# Reading a binder interface on a hemerythrin-like protein

A tyrosine stands out on one helical face of the hemerythrin-like domain-containing protein from Flavobacteriaceae. It offers an aromatic ring and a hydroxyl group amid aliphatic, polar and charged neighbours. What should a binder set against such a surface?

The target sequence: METKPRYIEWISPEEMHKATLSWISELKFVRDEQLFLNGLVKSFTSELIEHNIYDKSKEIVGAILDAENEQNALLKQVEVHENQLEIMIDDVDQPKMEKAYRDSHLELMKLMGSYLEGYRALKRELFNLLSEIIKKEKQNRLLN

The starting minibinder, 64 residues long: SMSKAEKLIRVGTFLVENEKDPEELDKLISSLEKDIEKYEDPEEKAYGKKKLEELKKKVEKKKQ

Modelled complex:
Amino acid sequence: METKPRYIEWISPEEMHKATLSWISELKFVRDEQLFLNGLVKSFTSELIEHNIYDKSKEIVGAILDAENEQNALLKQVEVHENQLEIMIDDVDQPKMEKAYRDSHLELMKLMGSYLEGYRALKRELFNLLSEIIKKEKQNRLLN
Amino acid sequence: SMSKAEKLIRVGTFLVENEKDPEELDKLISSLEKDIEKYEDPEEKAYGKKKLEELKKKVEKKKQ
């Protein structure tokens, strides 16, 4: 019976399963949160297209639409990946299939990390822009 | 992967669909037109202009 725990290079089937389920949960949360972000953009559309902030608004809205497409594609990839893990676990030991699956898992781990980092930065930019709009509107009300 | 013109029109369409004020719609269309005119690639500029004409028709429908 071979037991060769390796540090960061080897990931057990249980660890891969846990990570994949966590990715699915995170991506579904992002999908729900993007519905709220889209609603905020819709509510502020007139302010967002004002000539002073139009260039920045274009960039942020474009990034939101890109992140939505990327979330949808990535969720599909992760769900396929989870289904493949369940099939692999049910089968007899298949070393070549296990290596290919592990390599795919590492690639998805990279994609998930990059996506979530970019998404967090995007949210920060959107909220900063909306915060500036809300502050300006509050100041305008006080001057009237 | 999407071209610069495709990305711009996607954003413009999203904003047009969400804007109700006819004056703001006209300003948005003008801004998009200025963006498209800046493209150096003639094929990309032509594509952008074609799609902008389609978006202008949508704007005219919203004004009715």

That tyrosine is target Y54, and it faces the binder's second helix. The binder's first helix lies across target V41, T45, V61 and L65. Every mutation is in the binder, and each mutant is compared with the baseline, the best design so far. All structures and changes in binding here come from computation, not measurement.

## 1. R10E

Does R10E, a charge reversal in the first helix, raise binding?

Result: It doesn't; predicted binding falls sharply. Binder R10 forms a salt bridge with target D66, hydrogen-bonds to the backbone of G62 and rests against L65. Glutamate keeps only the L65 contact and probably repels D66. Binder K7 takes over the bonds to G62 and D66, apparently without making up the loss.

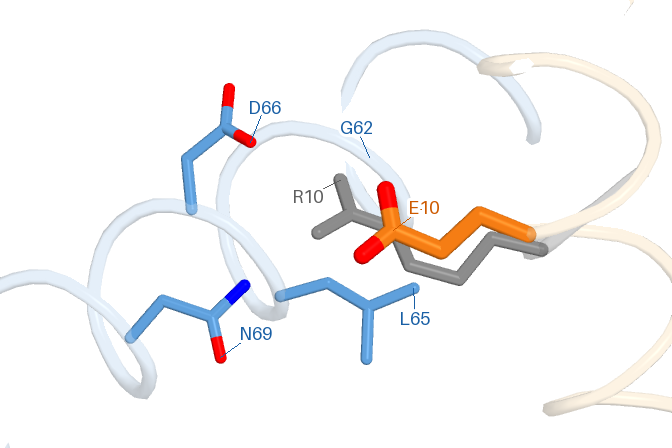
R10E, with the old side chain in gray, the new in orange, and target G62, L65, D66 and N69 in blue. Throughout, dashed lines are the polar contacts of just the one model drawn; the text follows the consensus of the predictions, so the two can differ.

## 2. N18L

Is N18L, late in the first helix, positive, negative or null for affinity?

Result: Strongly negative, by prediction. Binder N18 lies against target K42 and T45. Leucine is similar in size but lacks the polar amide. The mutant cannot be placed reliably on the target, so no new contacts explain the loss.

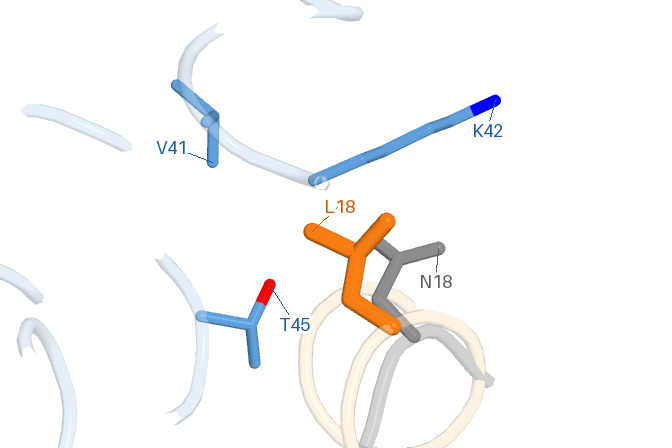
N18L overlaid on the baseline pose, with target V41, K42 and T45.

## 3. R10K+V11S

Would R10K+V11S, neighbours in the first helix, compromise the binder's hold?

Result: Yes, the predicted hold is far weaker. Lysine keeps the positive charge and touches target L65, but misses arginine's bonds to G62 and D66. The smaller, polar serine still meets target V61, while binder F14 loses touch with it. Positive charge alone may be insufficient at position 10, though either mutation could be responsible.

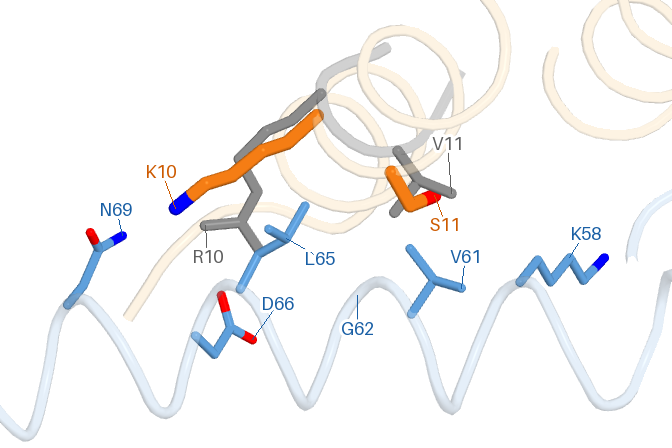
R10K+V11S with target K58, V61, G62, L65, D66 and N69.

## 4. N18D+D35Y

Does N18D+D35Y, one mutation in each helix, strengthen binding?

Result: No, it greatly weakens predicted binding. In the baseline, binder N18 meets target K42 and T45, while binder D35 hydrogen-bonds to target Y54 and pairs with K58. Tyrosine cannot supply that salt bridge, but with two mutations and no dependable model of the complex, the cause stays open.

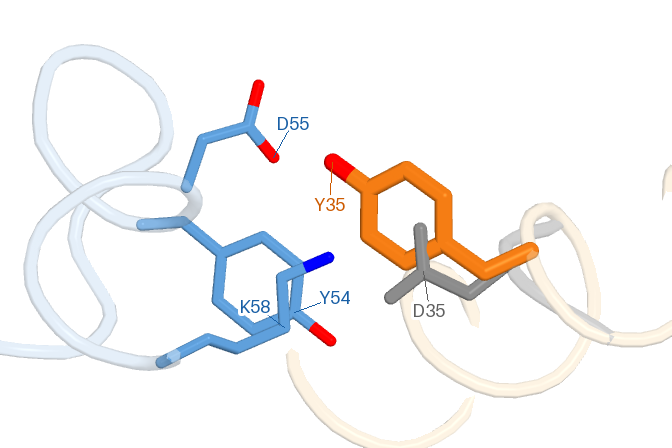
D35Y overlaid on the baseline pose, with target Y54, D55 and K58.

## 5. E19M

How does E19M, in the loop between the helices, rate for affinity: positive, negative or null?

Result: Positive, with a large predicted gain. Glutamate hydrogen-bonds to the side chain and backbone of target S46. Methionine gives up those bonds and settles against target T45 and I49. Binder E24 now bonds to S46 and touches I49, while binder L28 loses its I49 contact.

A flexible nonpolar chain plausibly suits the hydrocarbon surfaces of threonine and isoleucine, especially when another residue satisfies the serine. This mutant becomes the baseline.

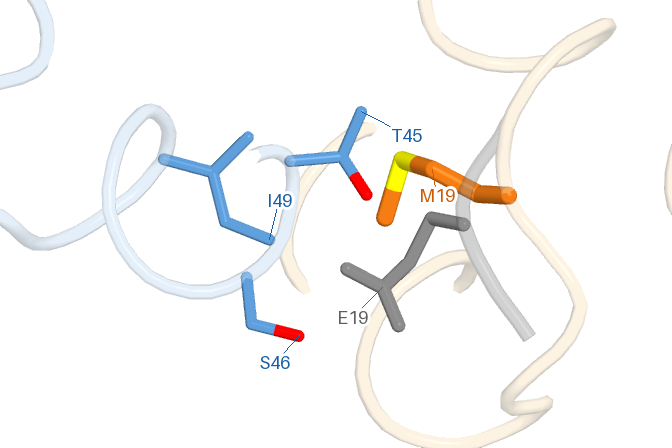
E19M with target T45, S46 and I49.

## 6. F14K+N18Y

Would F14K+N18Y, a turn apart on the first helix, loosen the binder's grip?

Result: Unlikely; the grip is predicted to tighten. Binder F14 touches target V41, V61 and L65, whereas lysine keeps only L65. Binder N18 touches just target K42 in this baseline, whereas tyrosine spreads across V41, K42 and T45.

In effect, the aromatic ring moves along the helix, where it may cover the target better. Neither mutation is tested alone, so the credit belongs to the pair. Both join E19M in the baseline.

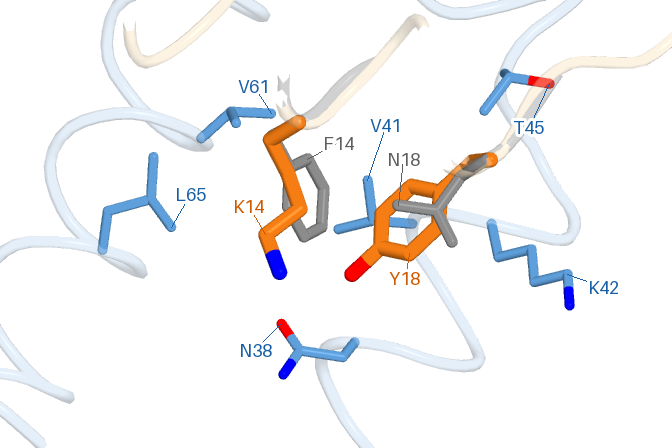
F14K+N18Y with target N38, V41, K42, T45, V61 and L65.

## 7. L28I

Does L28I, in the second helix, improve binding?

Result: It doesn't; it lowers predicted binding. Binder L28 only grazes target I49 and Y54, and isoleucine engages I49 more fully. Binder L15 and M19 gain contacts too. However, binder K27 loses its salt bridge to target E50, binder D35 loses its hydrogen bond to Y54, and binder E24 sits near the like-charged E50. The polar losses seem to outweigh the added packing.

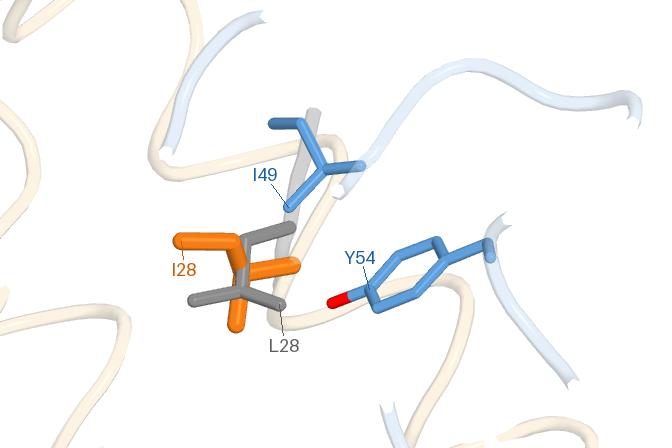
L28I with target I49 and Y54.

## 8. M19E+L32Y

Is M19E+L32Y, in the loop and second helix, a gain, a loss or neutral for affinity?

Result: A large predicted loss. The loop gives up the methionine resting on target T45, and a bulkier ring replaces binder L32, which just brushes target Y54. No trustworthy bound arrangement emerges. Mutant 5 suggests that restoring glutamate is costly, but this pair cannot apportion the damage.

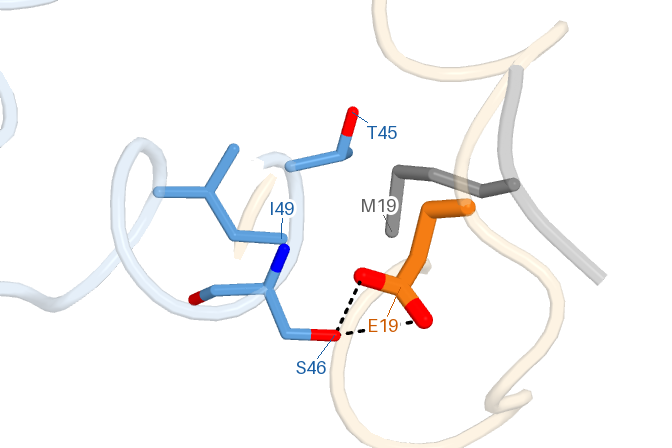
M19E with target T45, S46 and I49.

## 9. K27D+S31R

Would K27D+S31R, both in the second helix, weaken the hold on the target?

Result: Yes, the modelled hold weakens. Binder K27 leans on target I49 and pairs with E50, while aspartate finds no steady partner. Arginine keeps binder S31's contact with target Y54, reaches E50 and H51, and hydrogen-bonds to the backbone of I49. These additions may fail to repay the loss of lysine.

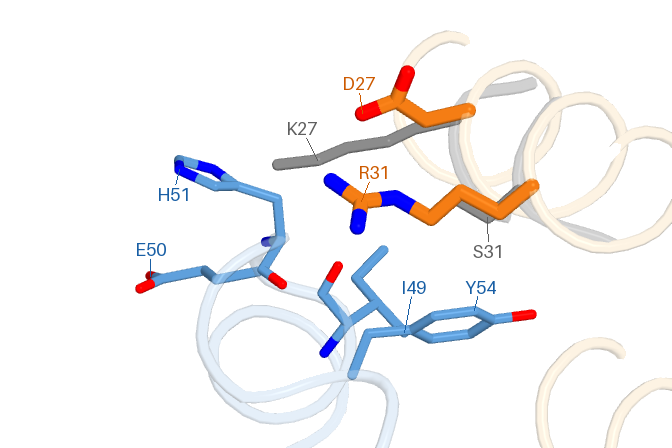
K27D+S31R with target I49, E50, H51 and Y54.

## 10. V11L

Does V11L, a modest enlargement in the first helix, raise binding?

Result: No, computed binding drops. Leucine touches target K58 and V61 just as valine does. Binder K7 even gains a salt bridge to target D66, and binder D35 gains packing against K58. The contacts do not explain this result.

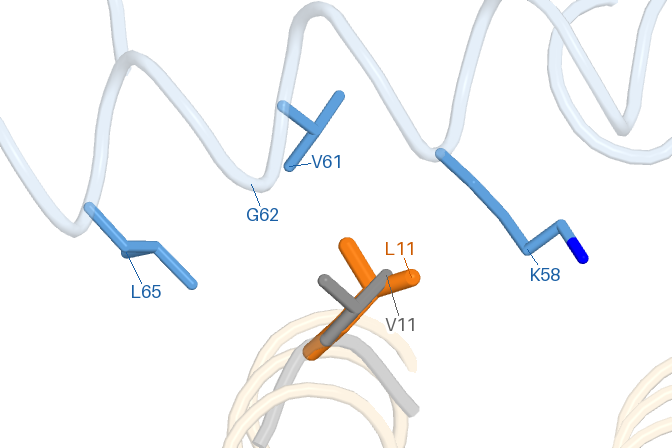
V11L with target K58, V61, G62 and L65.

## 11. R10L

Should R10L, which removes a charge from the first helix, count as positive, negative or null?

Result: Negative for predicted affinity. Leucine scarcely reaches target L65 and cannot reproduce arginine's bonds to G62 and D66. Binder K7 again pairs with D66 and binder K14 bonds to target N38, but binder V11 and Y18 lose target K58 and T45, respectively. Together, the mutants at position 10 suggest that arginine's reach and hydrogen bonding matter alongside its charge.

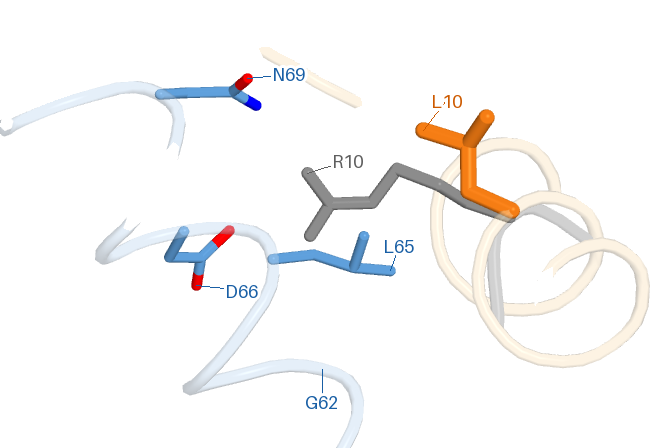
R10L with target G62, L65, D66 and N69.

## 12. L32Y

Would L32Y on its own compromise the hold?

Result: Yes, severely, according to the prediction. Binder L32 makes only glancing contact with target Y54, and the mutant has no reliable placement. A large ring might disturb how the second helix sits, though no contacts confirm this. L32Y is thus damaging even without the loop mutation that accompanies it in mutant 8.

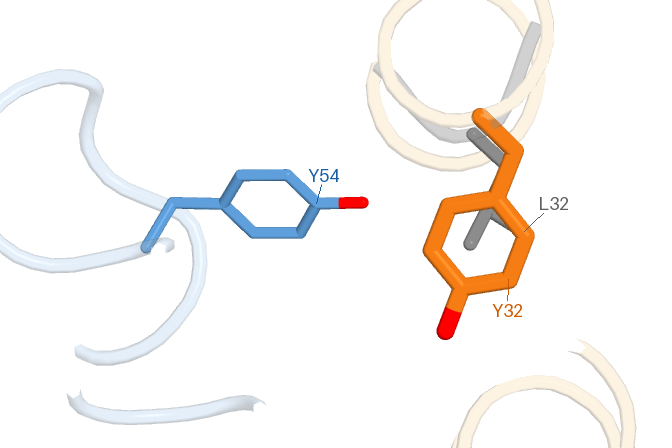
L32Y overlaid on the baseline pose, with target Y54.

## 13. E24W

Does E24W, early in the second helix, increase binding?

Result: It doesn't; expected binding is much lower. Binder E24 hydrogen-bonds to target S46 and fits against both S46 and I49. Tryptophan is far bulkier and lacks glutamate's acceptor oxygens. Either difference could matter, but the modelled complex is too uncertain to say which.

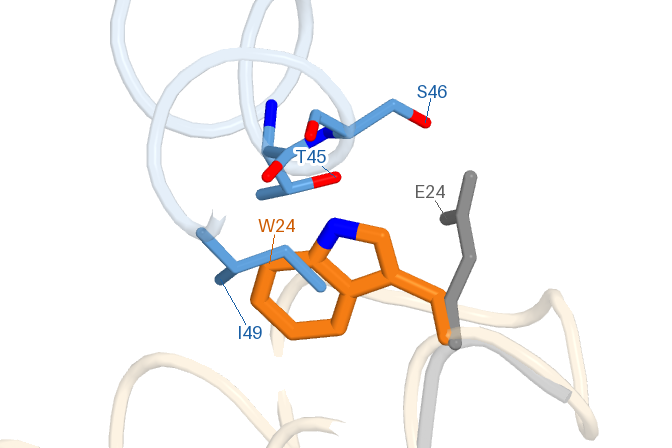
E24W overlaid on the baseline pose, with target T45, S46 and I49.

## 14. K27L

Is K27L, in the second helix, positive, negative or null for affinity?

Result: Negative, by a wide predicted margin. Leucine loses both lysine's salt bridge to target E50 and its contact with I49, although binder M19 regains I49. As mutant 9 also suggests, this position seems to need a long chain that passes the isoleucine and delivers a positive charge to the glutamate.

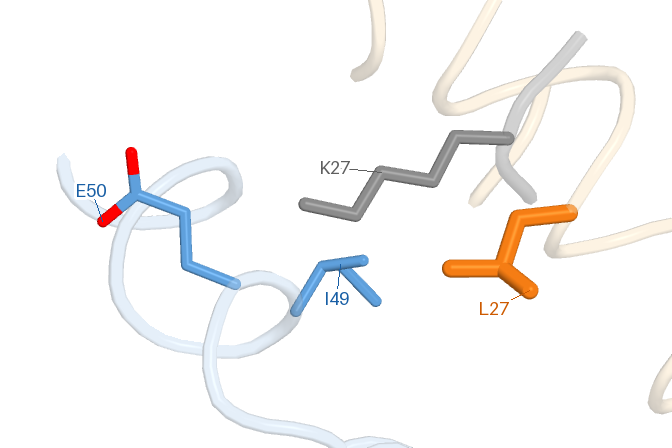
K27L with target I49 and E50.

## 15. V11I+L32F

Would V11I+L32F, adding bulk to both helices, undermine the grip?

Result: Yes, the computed grip is much weaker. Isoleucine keeps valine's contacts with target K58 and V61 and adds G62, while phenylalanine meets target Y54 more fully than leucine does. Binder R10 gains a hydrogen bond to the backbone of target L65, and binder K27 loses target I49. These changes, mostly gains, leave so large a drop unexplained.

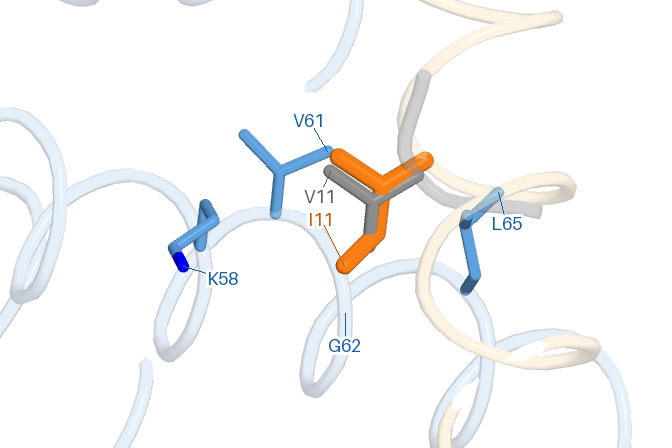
V11I with target K58, V61, G62 and L65.

## 16. D35E

Does D35E, which lengthens an acid in the second helix, enhance binding?

Result: No, predicted binding falls steeply. Binder D35 nestles against target Y54, hydrogen-bonds to it and pairs with K58, despite the nearby negative charge of target D55. The mutant cannot be positioned with confidence. Since the charge is unchanged, aspartate's shorter reach probably matters.

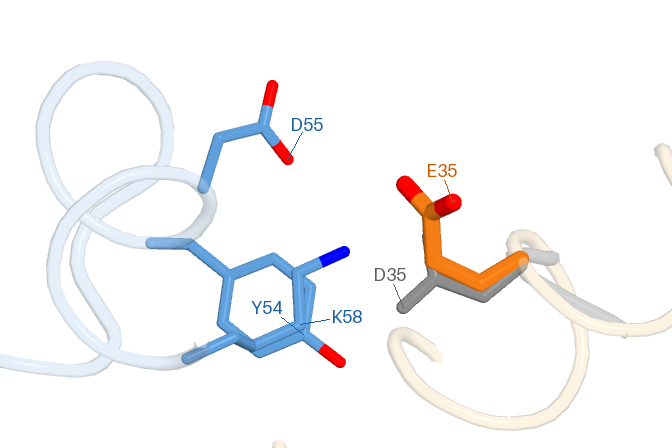
D35E overlaid on the baseline pose, with target Y54, D55 and K58.

## 17. G12R+S31V

How does G12R+S31V, replacing a small residue in each helix, rate for affinity?

Result: Strongly negative in the prediction. Binder G12 has no lasting contact with the target, while binder S31 sits against target Y54. Larger side chains could crowd the binder's own fold or the interface, but no convincing complex emerges, and neither mutation is isolated.

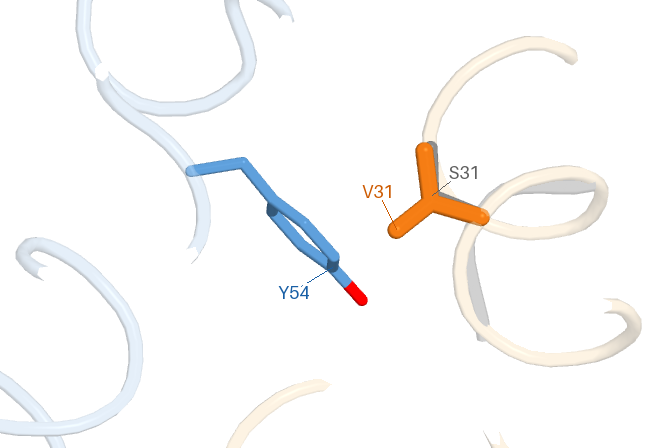
S31V overlaid on the baseline pose, with target Y54.

## 18. S31T+L32F

Would S31T+L32F, adjacent in the second helix, compromise the hold?

Result: Yes, a far weaker hold is predicted. Threonine keeps serine's contact with target Y54, and phenylalanine engages the ring that leucine only skims. Binder D35 also no longer lies close to target D55. Nothing in these contacts explains the loss, although every mutant with an aromatic residue at position 32 fares badly.

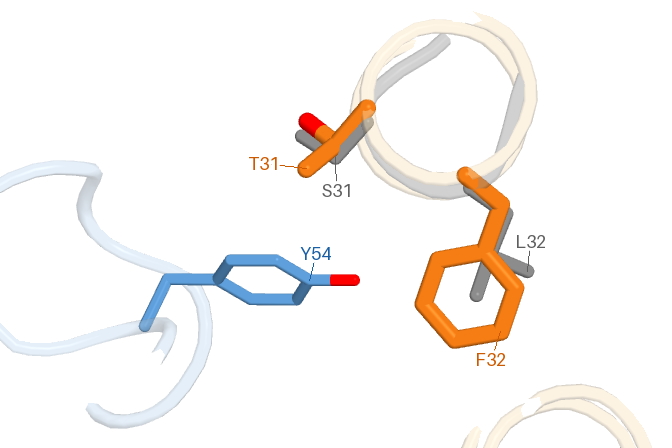
S31T+L32F with target Y54.

## What does this target want?

The best design is mutant 6, which carries F14K+N18Y+E19M. Its interface is modelled with confidence, and its predicted binding is far better than the start's.

Its sequence: SMSKAEKLIRVGTKLVEYMKDPEELDKLISSLEKDIEKYEDPEEKAYGKKKLEELKKKVEKKKQ

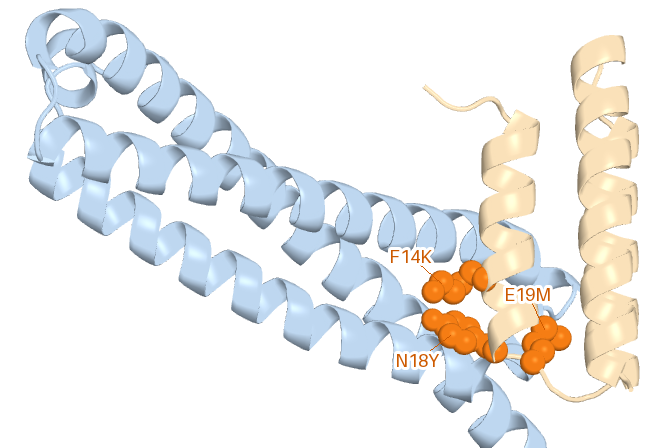
The final complex, with the target in pale blue, the binder in pale orange, and the side chains of F14K+N18Y+E19M as orange spheres.

Along the binder's first helix and loop, the predictions favor arginine at 10 for target G62, L65 and D66, and a compact valine at 11 against target K58 and V61. They favor lysine at 14 and tyrosine at 18 as a pair, with the ring covering target V41, K42 and T45. The clearest single preference for a change is methionine over glutamate at 19, beside target T45.

Along the second helix, they favor closely fitted polar residues: glutamate at 24 for target S46, lysine at 27 for target I49 and E50, a small serine at 31 against target Y54, and a short aspartate at 35 for target Y54 and K58. Leucine remains the preferred residue at binder positions 28 and 32.

The predictions argue against removing the binder's salt-bridging side chains, putting tryptophan at 24, or adding bulk around target Y54, even where a larger side chain makes new contacts.